# Side-chain changes in a nanobody directed at a DUF2017 protein

The surface covered by this nanobody is formed mainly by helices of a bacterial DUF2017 domain-containing protein, together with an adjoining loop. All structures and binding effects described here come from computation rather than measurement.

Target sequence: MIPFVRRADGVHLGMSSGERGVLTSLTEQLQQVLDGDLSSDPVAARMFPDAYRDDPDASAEFRRWTESDLVAQKTTNASTVHAWLTGARDGAFTSEDEQAWLRCLTDLRLTIADRLGIVDAATEAQSYGADTGVGLRDVYDWLGYVQEHLVETLTSAR

Starting nanobody: QVQLQESGGGLVQPGGSLRLSCIASGRTSRIDVMGWFRQVPGKERTFVSGIEVYGGSTYYVNSVKGRFTISRDRAKNTVYLQMNSLKPEDTAVYYCAAIGWLLGTTYWGQGTQVTVSS

The two are predicted to dock like this:
């Protein structure tokens, strides 16, 4: 299914019901990750790069404040995407919808990349944890396609 | 929270068949894969079979391919493992599992015993 469709009034969400189901599950899990204890989740390093690592004390204090604000922004983006996936929103994307989708897809891919890093080739060969990633690489690749298609669809708009 | 309830285990002769069932309840909207693991006493729990909730793709460990079939009844939120041509090495406690890809956690059932002996 084509994920996004350009129409006369703008860009619309395509996606099959199965594809929307997968994204709904991932988006709800992302919301739970963001609502949880991020200090203990390795994904935090991917989502919140330490711009002040040369000054650890200042960086730590500033990071706590900045992460709270960024968490709220990421949570809002995920909520917007979730509303589209569940039919609470429809029609043509606004500029805000486009940005929420681009940013949420990025956050999903960063989170999946972290989870795939836990399930590397050595871990997959030797441990129970390797099987928790069943199918996840295919989903990661699919989200890359979805994001590329969104960018292509948006850039065709003048 | 997800709650999983298995049934269908038992004692069977080599070459026999069993069908395991697992009913999921609770917040199942965040589950991407349901499946089965098994554990022999003194050893680690190992993957047997899994099915993607939304895509329907199925996965099997090599030792059960062609003998075991996983399926799902979407309406009943239930996953089945049809086990045919059972061998003594299939003897284990079988656990239903529900996996959320991003949460990094696996929800487990209480397990059901499968014993294959003559």
């Amino acid at each position: 299914m084509i994920p996004f469709v350009r129409r006369a009034d703008g860009v619309h969400l395509g996606m099959s019901s199965g594809e929307r189901g997968v994204l709904t599950s991932l988006t709800e899990q992302l919301q739970q990750v963001l609502d949880g204890d991020l200090s203990s989740d390795p994904v935090a390093a991917r989502m919140f790069p330490d711009a002040y690592r040369d000054d650890p004390d200042a960086s730590a204090e500033f990071r706590r404040w900045t992460e709270s604000d960024l968490v709220a922004q990421k949570t809002t983006n995920a909520s917007t995407v979730h509303a589209w996936l569940t039919g609470a929103r429809d029609g043509a994307f606004t500029s805000e919808d486009e940005q929420a989708w681009l940013r949420c897809l990025t956050d999903l891919r960063l989170t999946i990349a972290d989870r795939l890093g836990i399930v590397d080739a050595a871990t997959e060969a030797q441990s129970y944890g390797a099987d928790t990633g069943v199918g996840l690489r295919d989903v990661y690749d699919w989200l890359g396609y979805v994001q590329e298609h969104l960018v292509e669809t948006l850039t065709s708009a003048r | 929270q997800v709650q999983l309830q298995e049934s269908g285990g038992g004692l069977v002769q080599p070459g026999g068949s069993l069908r395991l069932s697992c009913i999921a309840s609770g917040r199942t909207s965040r589950i991407d894969v349901m499946g089965w693991f098994r554990q022999v006493p003194g050893k680690e729990r190992t993957f047997v079979s899994g099915i993607e909730v939304y895509g329907g793709s199925t996965y099997y460990v090599n030792s059960v391919k062609g003998r075991f079939t996983i399926s799902r009844d979407r309406a009943k939120n239930t996953v089945y493992l049809q086990m045919n041509s059972l061998k003594p090495e299939d003897t284990a406690v079988y656990y239903c599992a529900a996996i959320g890809w991003l949460l990094g956690t696996t929800y487990w059932g209480q397990g059901t015993q499968v014993t294959v002996s003559s």

Residues are numbered sequentially along each chain, not by an antibody scheme. Every change is in the binder, and each candidate is built on and compared with the running best, initially the starting nanobody.

## 1. S29N

As far as binding the target goes, S29N is predicted to be neutral. This CDR1 serine hydrogen-bonds to target E28, and asparagine does the same, although binder R30 loses its packing against E28. Either small polar side chain appears adequate, and serine stays.

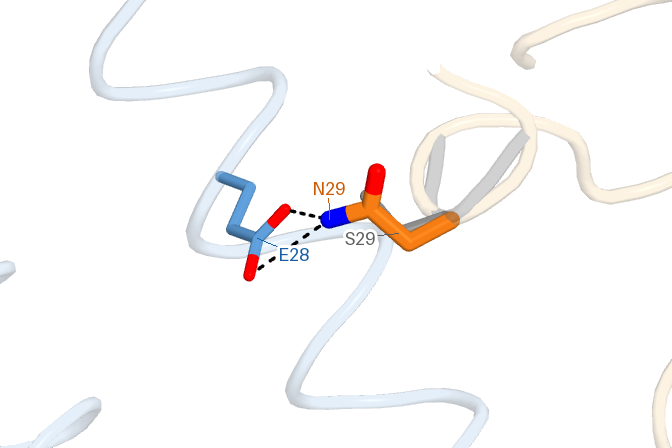
S29N beside target E28, with the old side chain gray, the new one orange and target residues blue. Here and below, any dashes link polar atoms that lie close in one sampled model; the description keeps to bonds found in a majority of the models.

## 2. I99G

I99G probably leaves the binder binding far less tightly, according to the prediction. In CDR3, isoleucine rests against target T132, whereas the glycine candidate cannot be placed reliably on the target. Removing the side chain may both sacrifice that contact and loosen the loop. Isoleucine is retained.

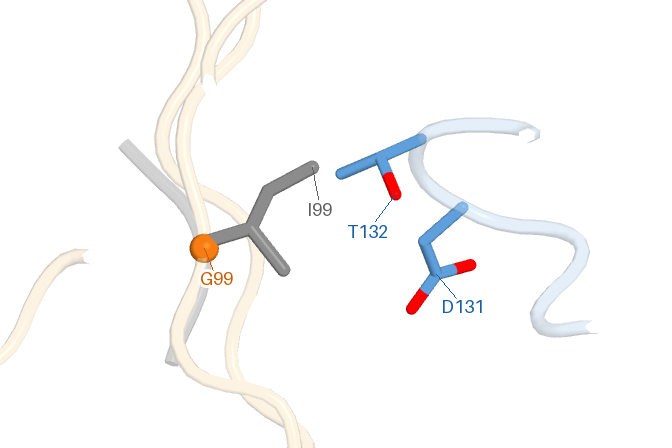
I99G with target D131 and T132.

## 3. I31H and L102E

The I31H/L102E variant shows much poorer predicted binding and is dropped. Binder I31, in CDR1, only grazes target S25, but L102, in CDR3, fills a largely hydrophobic pocket lined by target L26, Q29, L30, T111 and I112. No dependable complex emerges. Burying a carboxylate there would be costly, though the histidine may also contribute.

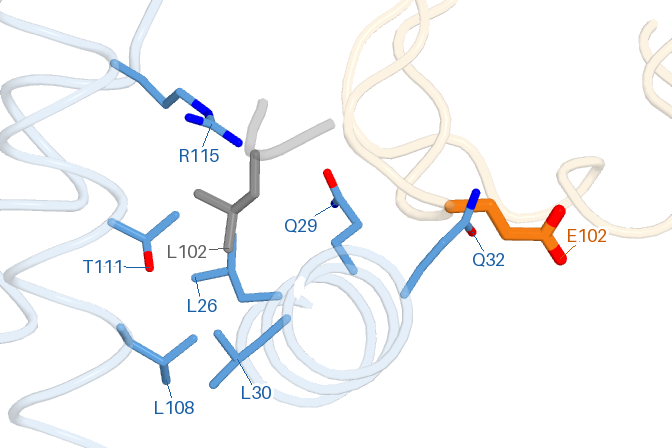
L102E, laid onto the earlier design's pose, with target L26, Q29, L30, Q32, L108, T111 and R115.

## 4. V33A

Following V33A, predicted binding is greatly reduced, so valine stays. This CDR1 residue makes only glancing contact with target V134, yet the alanine candidate has no well-defined binding mode. The contacts do not explain so large a loss; valine may help support the binder's own loops.

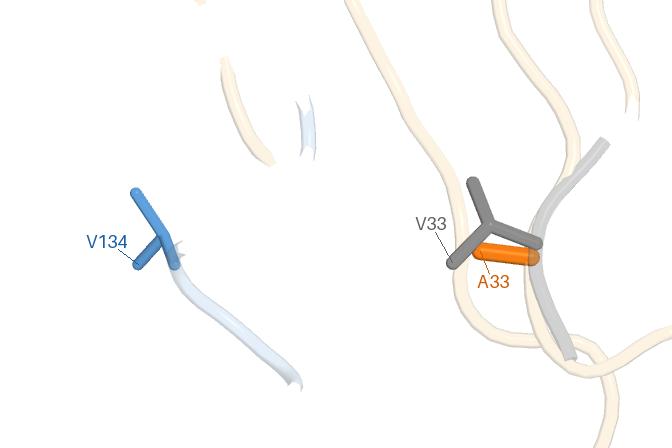
V33A with target V134.

## 5. D32Q

With D32Q, the binder is expected to bind far less tightly. The CDR1 aspartate hydrogen-bonds to target S25 and Q29, while the glutamine candidate finds no convincing position on the target. Glutamine is longer and uncharged, and presumably cannot reproduce that geometry. Aspartate is kept.

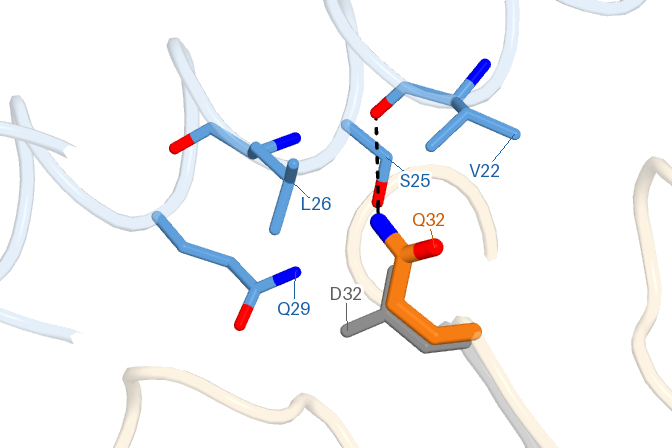
D32Q with target V22, S25, L26 and Q29.

## 6. Y54L

For binding to the target, Y54L is predicted to be strongly detrimental and is not adopted. The CDR2 tyrosine lies against target G21, V22 and S25; with leucine, the placement of the binder becomes uncertain. A glycine leaves the helix surface exposed, which may suit a broad, flat ring better than a branched chain.

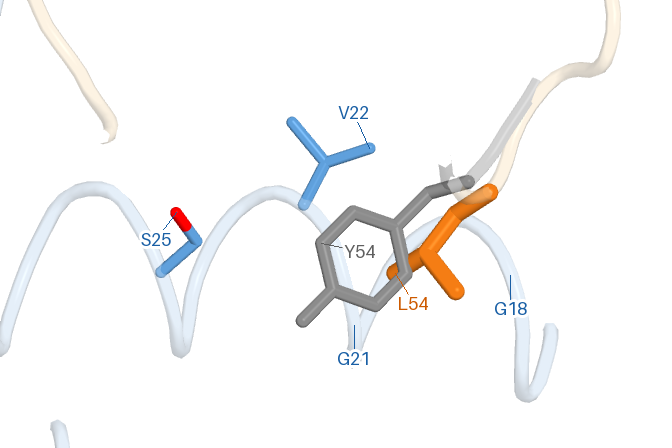
Y54L, laid onto the earlier design's pose, with target G18, G21, V22 and S25.

## 7. R30I

R30I probably leaves the binder binding more tightly in the modelled complex, and this candidate becomes the running best. The CDR1 arginine forms a salt bridge with target E28 and a hydrogen bond to Q32. Isoleucine gives up both but keeps the packing and backbone hydrogen bond with target Q29, while binder W101 gains contact with target L26. Exposed polar bonds compete with water, so they may be worth less than a compact side chain that lets the interface settle.

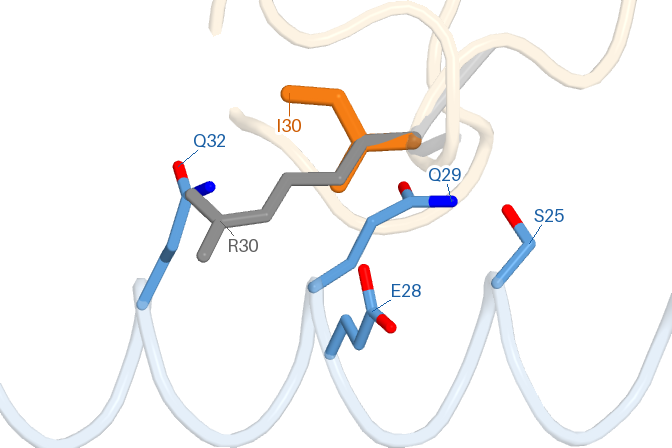
R30I with target S25, E28, Q29 and Q32.

## 8. W101F

The W101F variant shows poorer computed binding, and tryptophan remains. In CDR3, both rings contact target L26, L136 and V139, but phenylalanine loses the contact with G135 and the hydrogen bond to the V134 backbone. Binder F37 and I99 also lose their packing against target D131 and T132. The larger indole, with its NH donor, seems to secure this target loop.

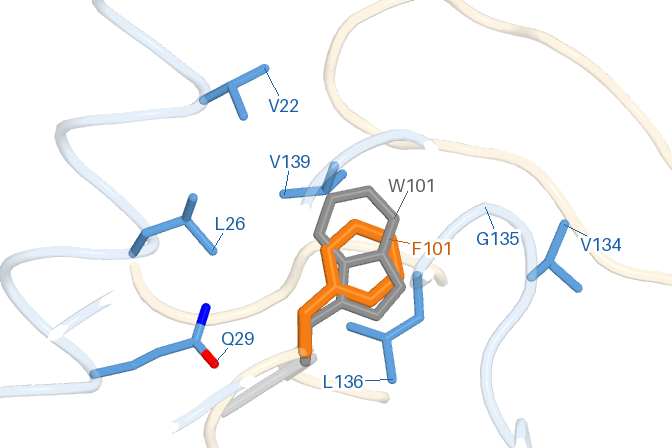
W101F with target V22, L26, Q29, V134, G135, L136 and V139.

## 9. G100L

Following G100L, predicted binding is enhanced, and leucine joins I30 in the running best. Both glycine and leucine at this CDR3 position merely brush target Q29, so direct contact does not explain the gain. Elsewhere, binder I99 reaches target V134, and a backbone hydrogen bond to target S25 passes from binder S29 to I30. Replacing glycine may stiffen the loop.

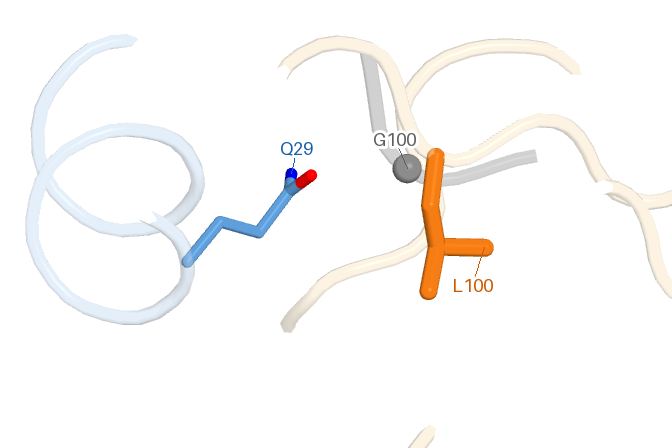
G100L with target Q29.

## 10. E52W

With E52W, the binder is expected to bind much less tightly, so glutamate stays. This CDR2 residue scarcely meets target G135, whereas tryptophan reaches V22 and V139. However, binder R27 loses a salt bridge with target E28, and binder I30 loses its S25 hydrogen bond and Q29 packing. The bulky ring apparently makes its contacts at the expense of CDR1.

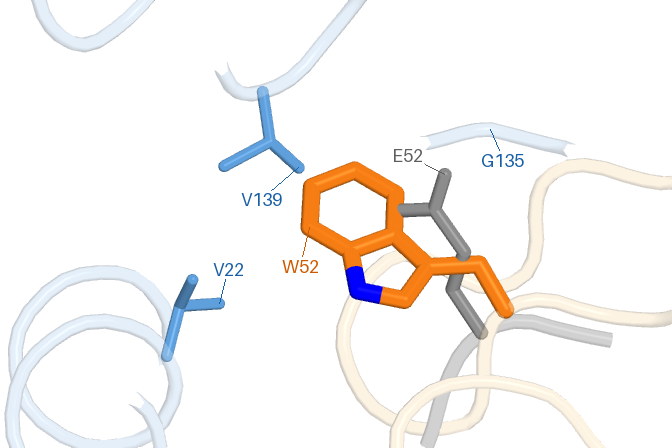
E52W with target V22, G135 and V139.

## 11. Y54Q and L102D

As far as binding goes, Y54Q with L102D is predicted to be highly detrimental, and neither is kept. No credible bound arrangement is obtained. One change removes the ring covering target G21 and V22; the other substitutes a charge for the leucine lodged among target L26, L30, L108 and I112. Either could be responsible.

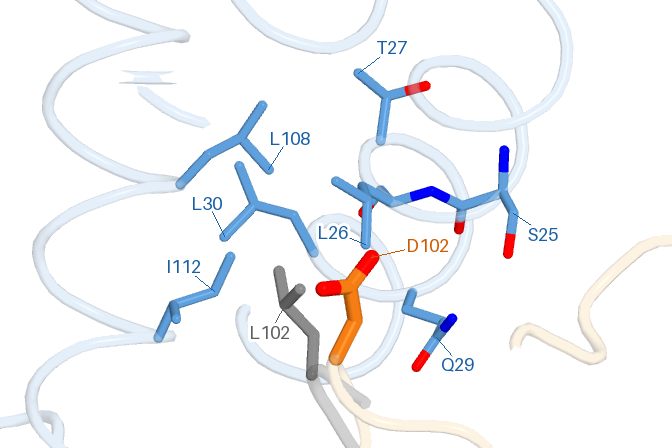
L102D, laid onto the earlier design's pose, with target S25, L26, T27, Q29, L30, L108 and I112.

## 12. Y54H and L103W

Together, Y54H and L103W probably leave the binder binding less tightly, by prediction, and both are set aside. Histidine preserves the contacts with target G21 and V22 and adds a hydrogen bond to the G21 backbone. In CDR3, tryptophan keeps leucine's contacts with target Q29 and Q32, reaches V33, and adds hydrogen bonds involving Q29 and R115. These added contacts do not account for the decline, which cannot be assigned to either change.

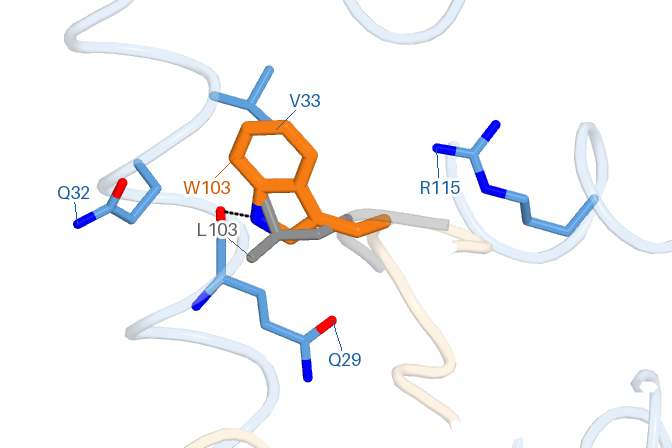
L103W with target Q29, Q32, V33 and R115.

## 13. R27L

The R27L variant shows essentially unchanged predicted binding, and the running best keeps arginine. Leucine at this CDR1 position forfeits the salt bridge with target E28 and only skims Q32. As with R30I, pairing a charge with E28 appears dispensable.

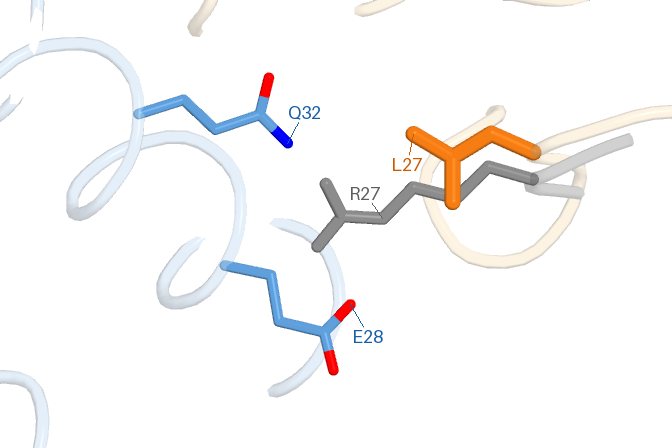
R27L with target E28 and Q32.

## 14. G55F and L102I

Following G55F and L102I, computed binding is enhanced, and both enter the running best. In CDR2, glycine has no steady target contact, while phenylalanine meets target E19, V22 and W142. Isoleucine retains leucine's pocket contacts and its backbone hydrogen bonds to target Q29 and R115. Binder R27 and Y59 gain hydrogen bonds to target Q32 and D138, respectively, and binder L100 now leans on target Q29. The new aromatic contact is a plausible contributor, but neither change is tested alone.

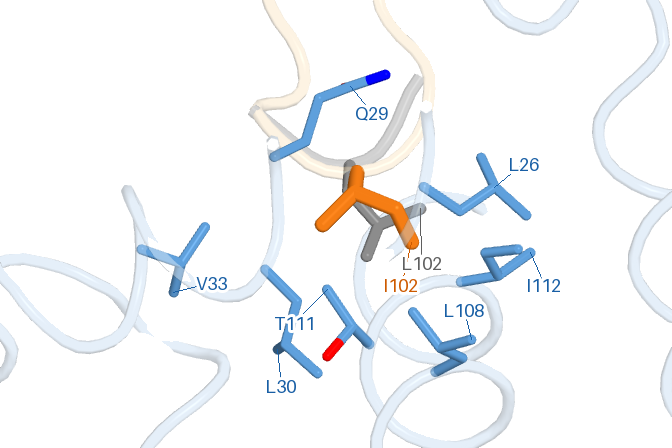
L102I with target L26, Q29, L30, V33, L108, T111 and I112.

## 15. Y54L

With Y54L, now next to F55, the binder is expected to bind far less tightly, and tyrosine is retained. Leucine touches target G21 and V22 just as tyrosine does, so the contacts alone do not explain the loss. The result agrees with candidate 6 and suggests that the ring's breadth and shape matter.

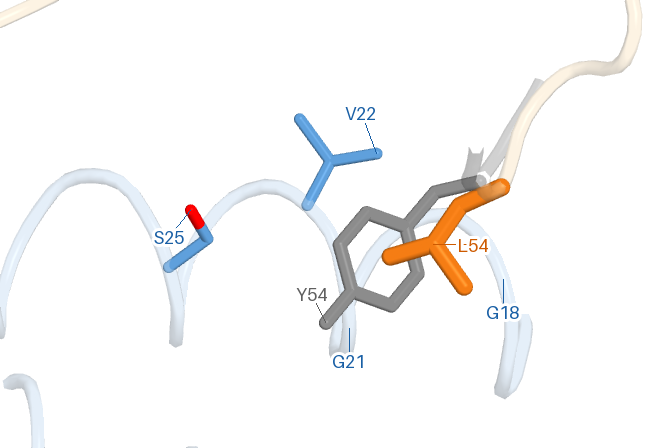
Y54L with target G18, G21, V22 and S25.

## The best design and what the target favors

Candidate 14 is the best overall, carrying R30I, G55F, G100L and L102I. Its interface is modelled with confidence, and its predicted binding is far better than that of the starting nanobody.

Final sequence: QVQLQESGGGLVQPGGSLRLSCIASGRTSIIDVMGWFRQVPGKERTFVSGIEVYFGSTYYVNSVKGRFTISRDRAKNTVYLQMNSLKPEDTAVYYCAAILWILGTTYWGQGTQVTVSS

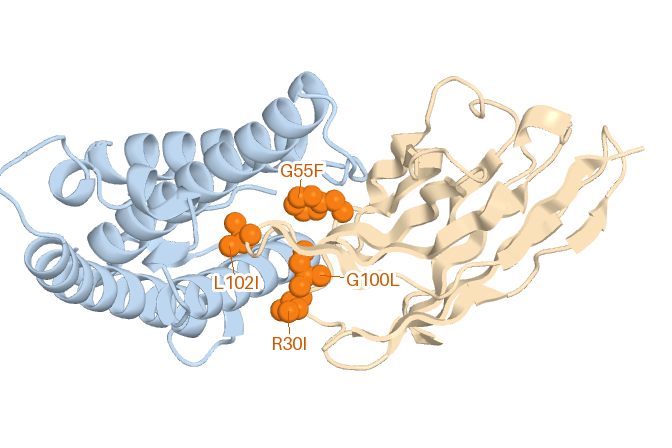
The whole final complex, with the target pale blue, the binder pale orange and side chains that differ from the start as orange spheres.

The predictions favor a hydrophobic CDR3 at the center of the interface. Binder position 102 suits a branched aliphatic side chain in the pocket of target L26, L30, L108 and I112. Position 101 prefers tryptophan, which covers target L136 and V139 while bonding to the V134 backbone. Isoleucine at 99 and leucine at 100 both fare better than glycine.

Around this center, target Q29 hydrogen-bonds to the binder backbone at 30 and 101–103, and binder D32 supplies a short acceptor for target S25 and Q29. CDR1 also favors isoleucine over arginine at 30 and valine over alanine at 33, while 27 and 29 tolerate the substitutions tried. In CDR2, the best design covers the area around target V22 with tyrosine at 54 and phenylalanine at 55.

The predictions argue against leucine at binder position 54, glutamine at 32 and tryptophan at 52, even though binder E52 lies near the like charge of target D138. Acidic residues at 102 also look unfavorable, although they appear only in paired changes. Salt bridges to target E28 seem optional, and extra contacts do not by themselves improve predicted binding.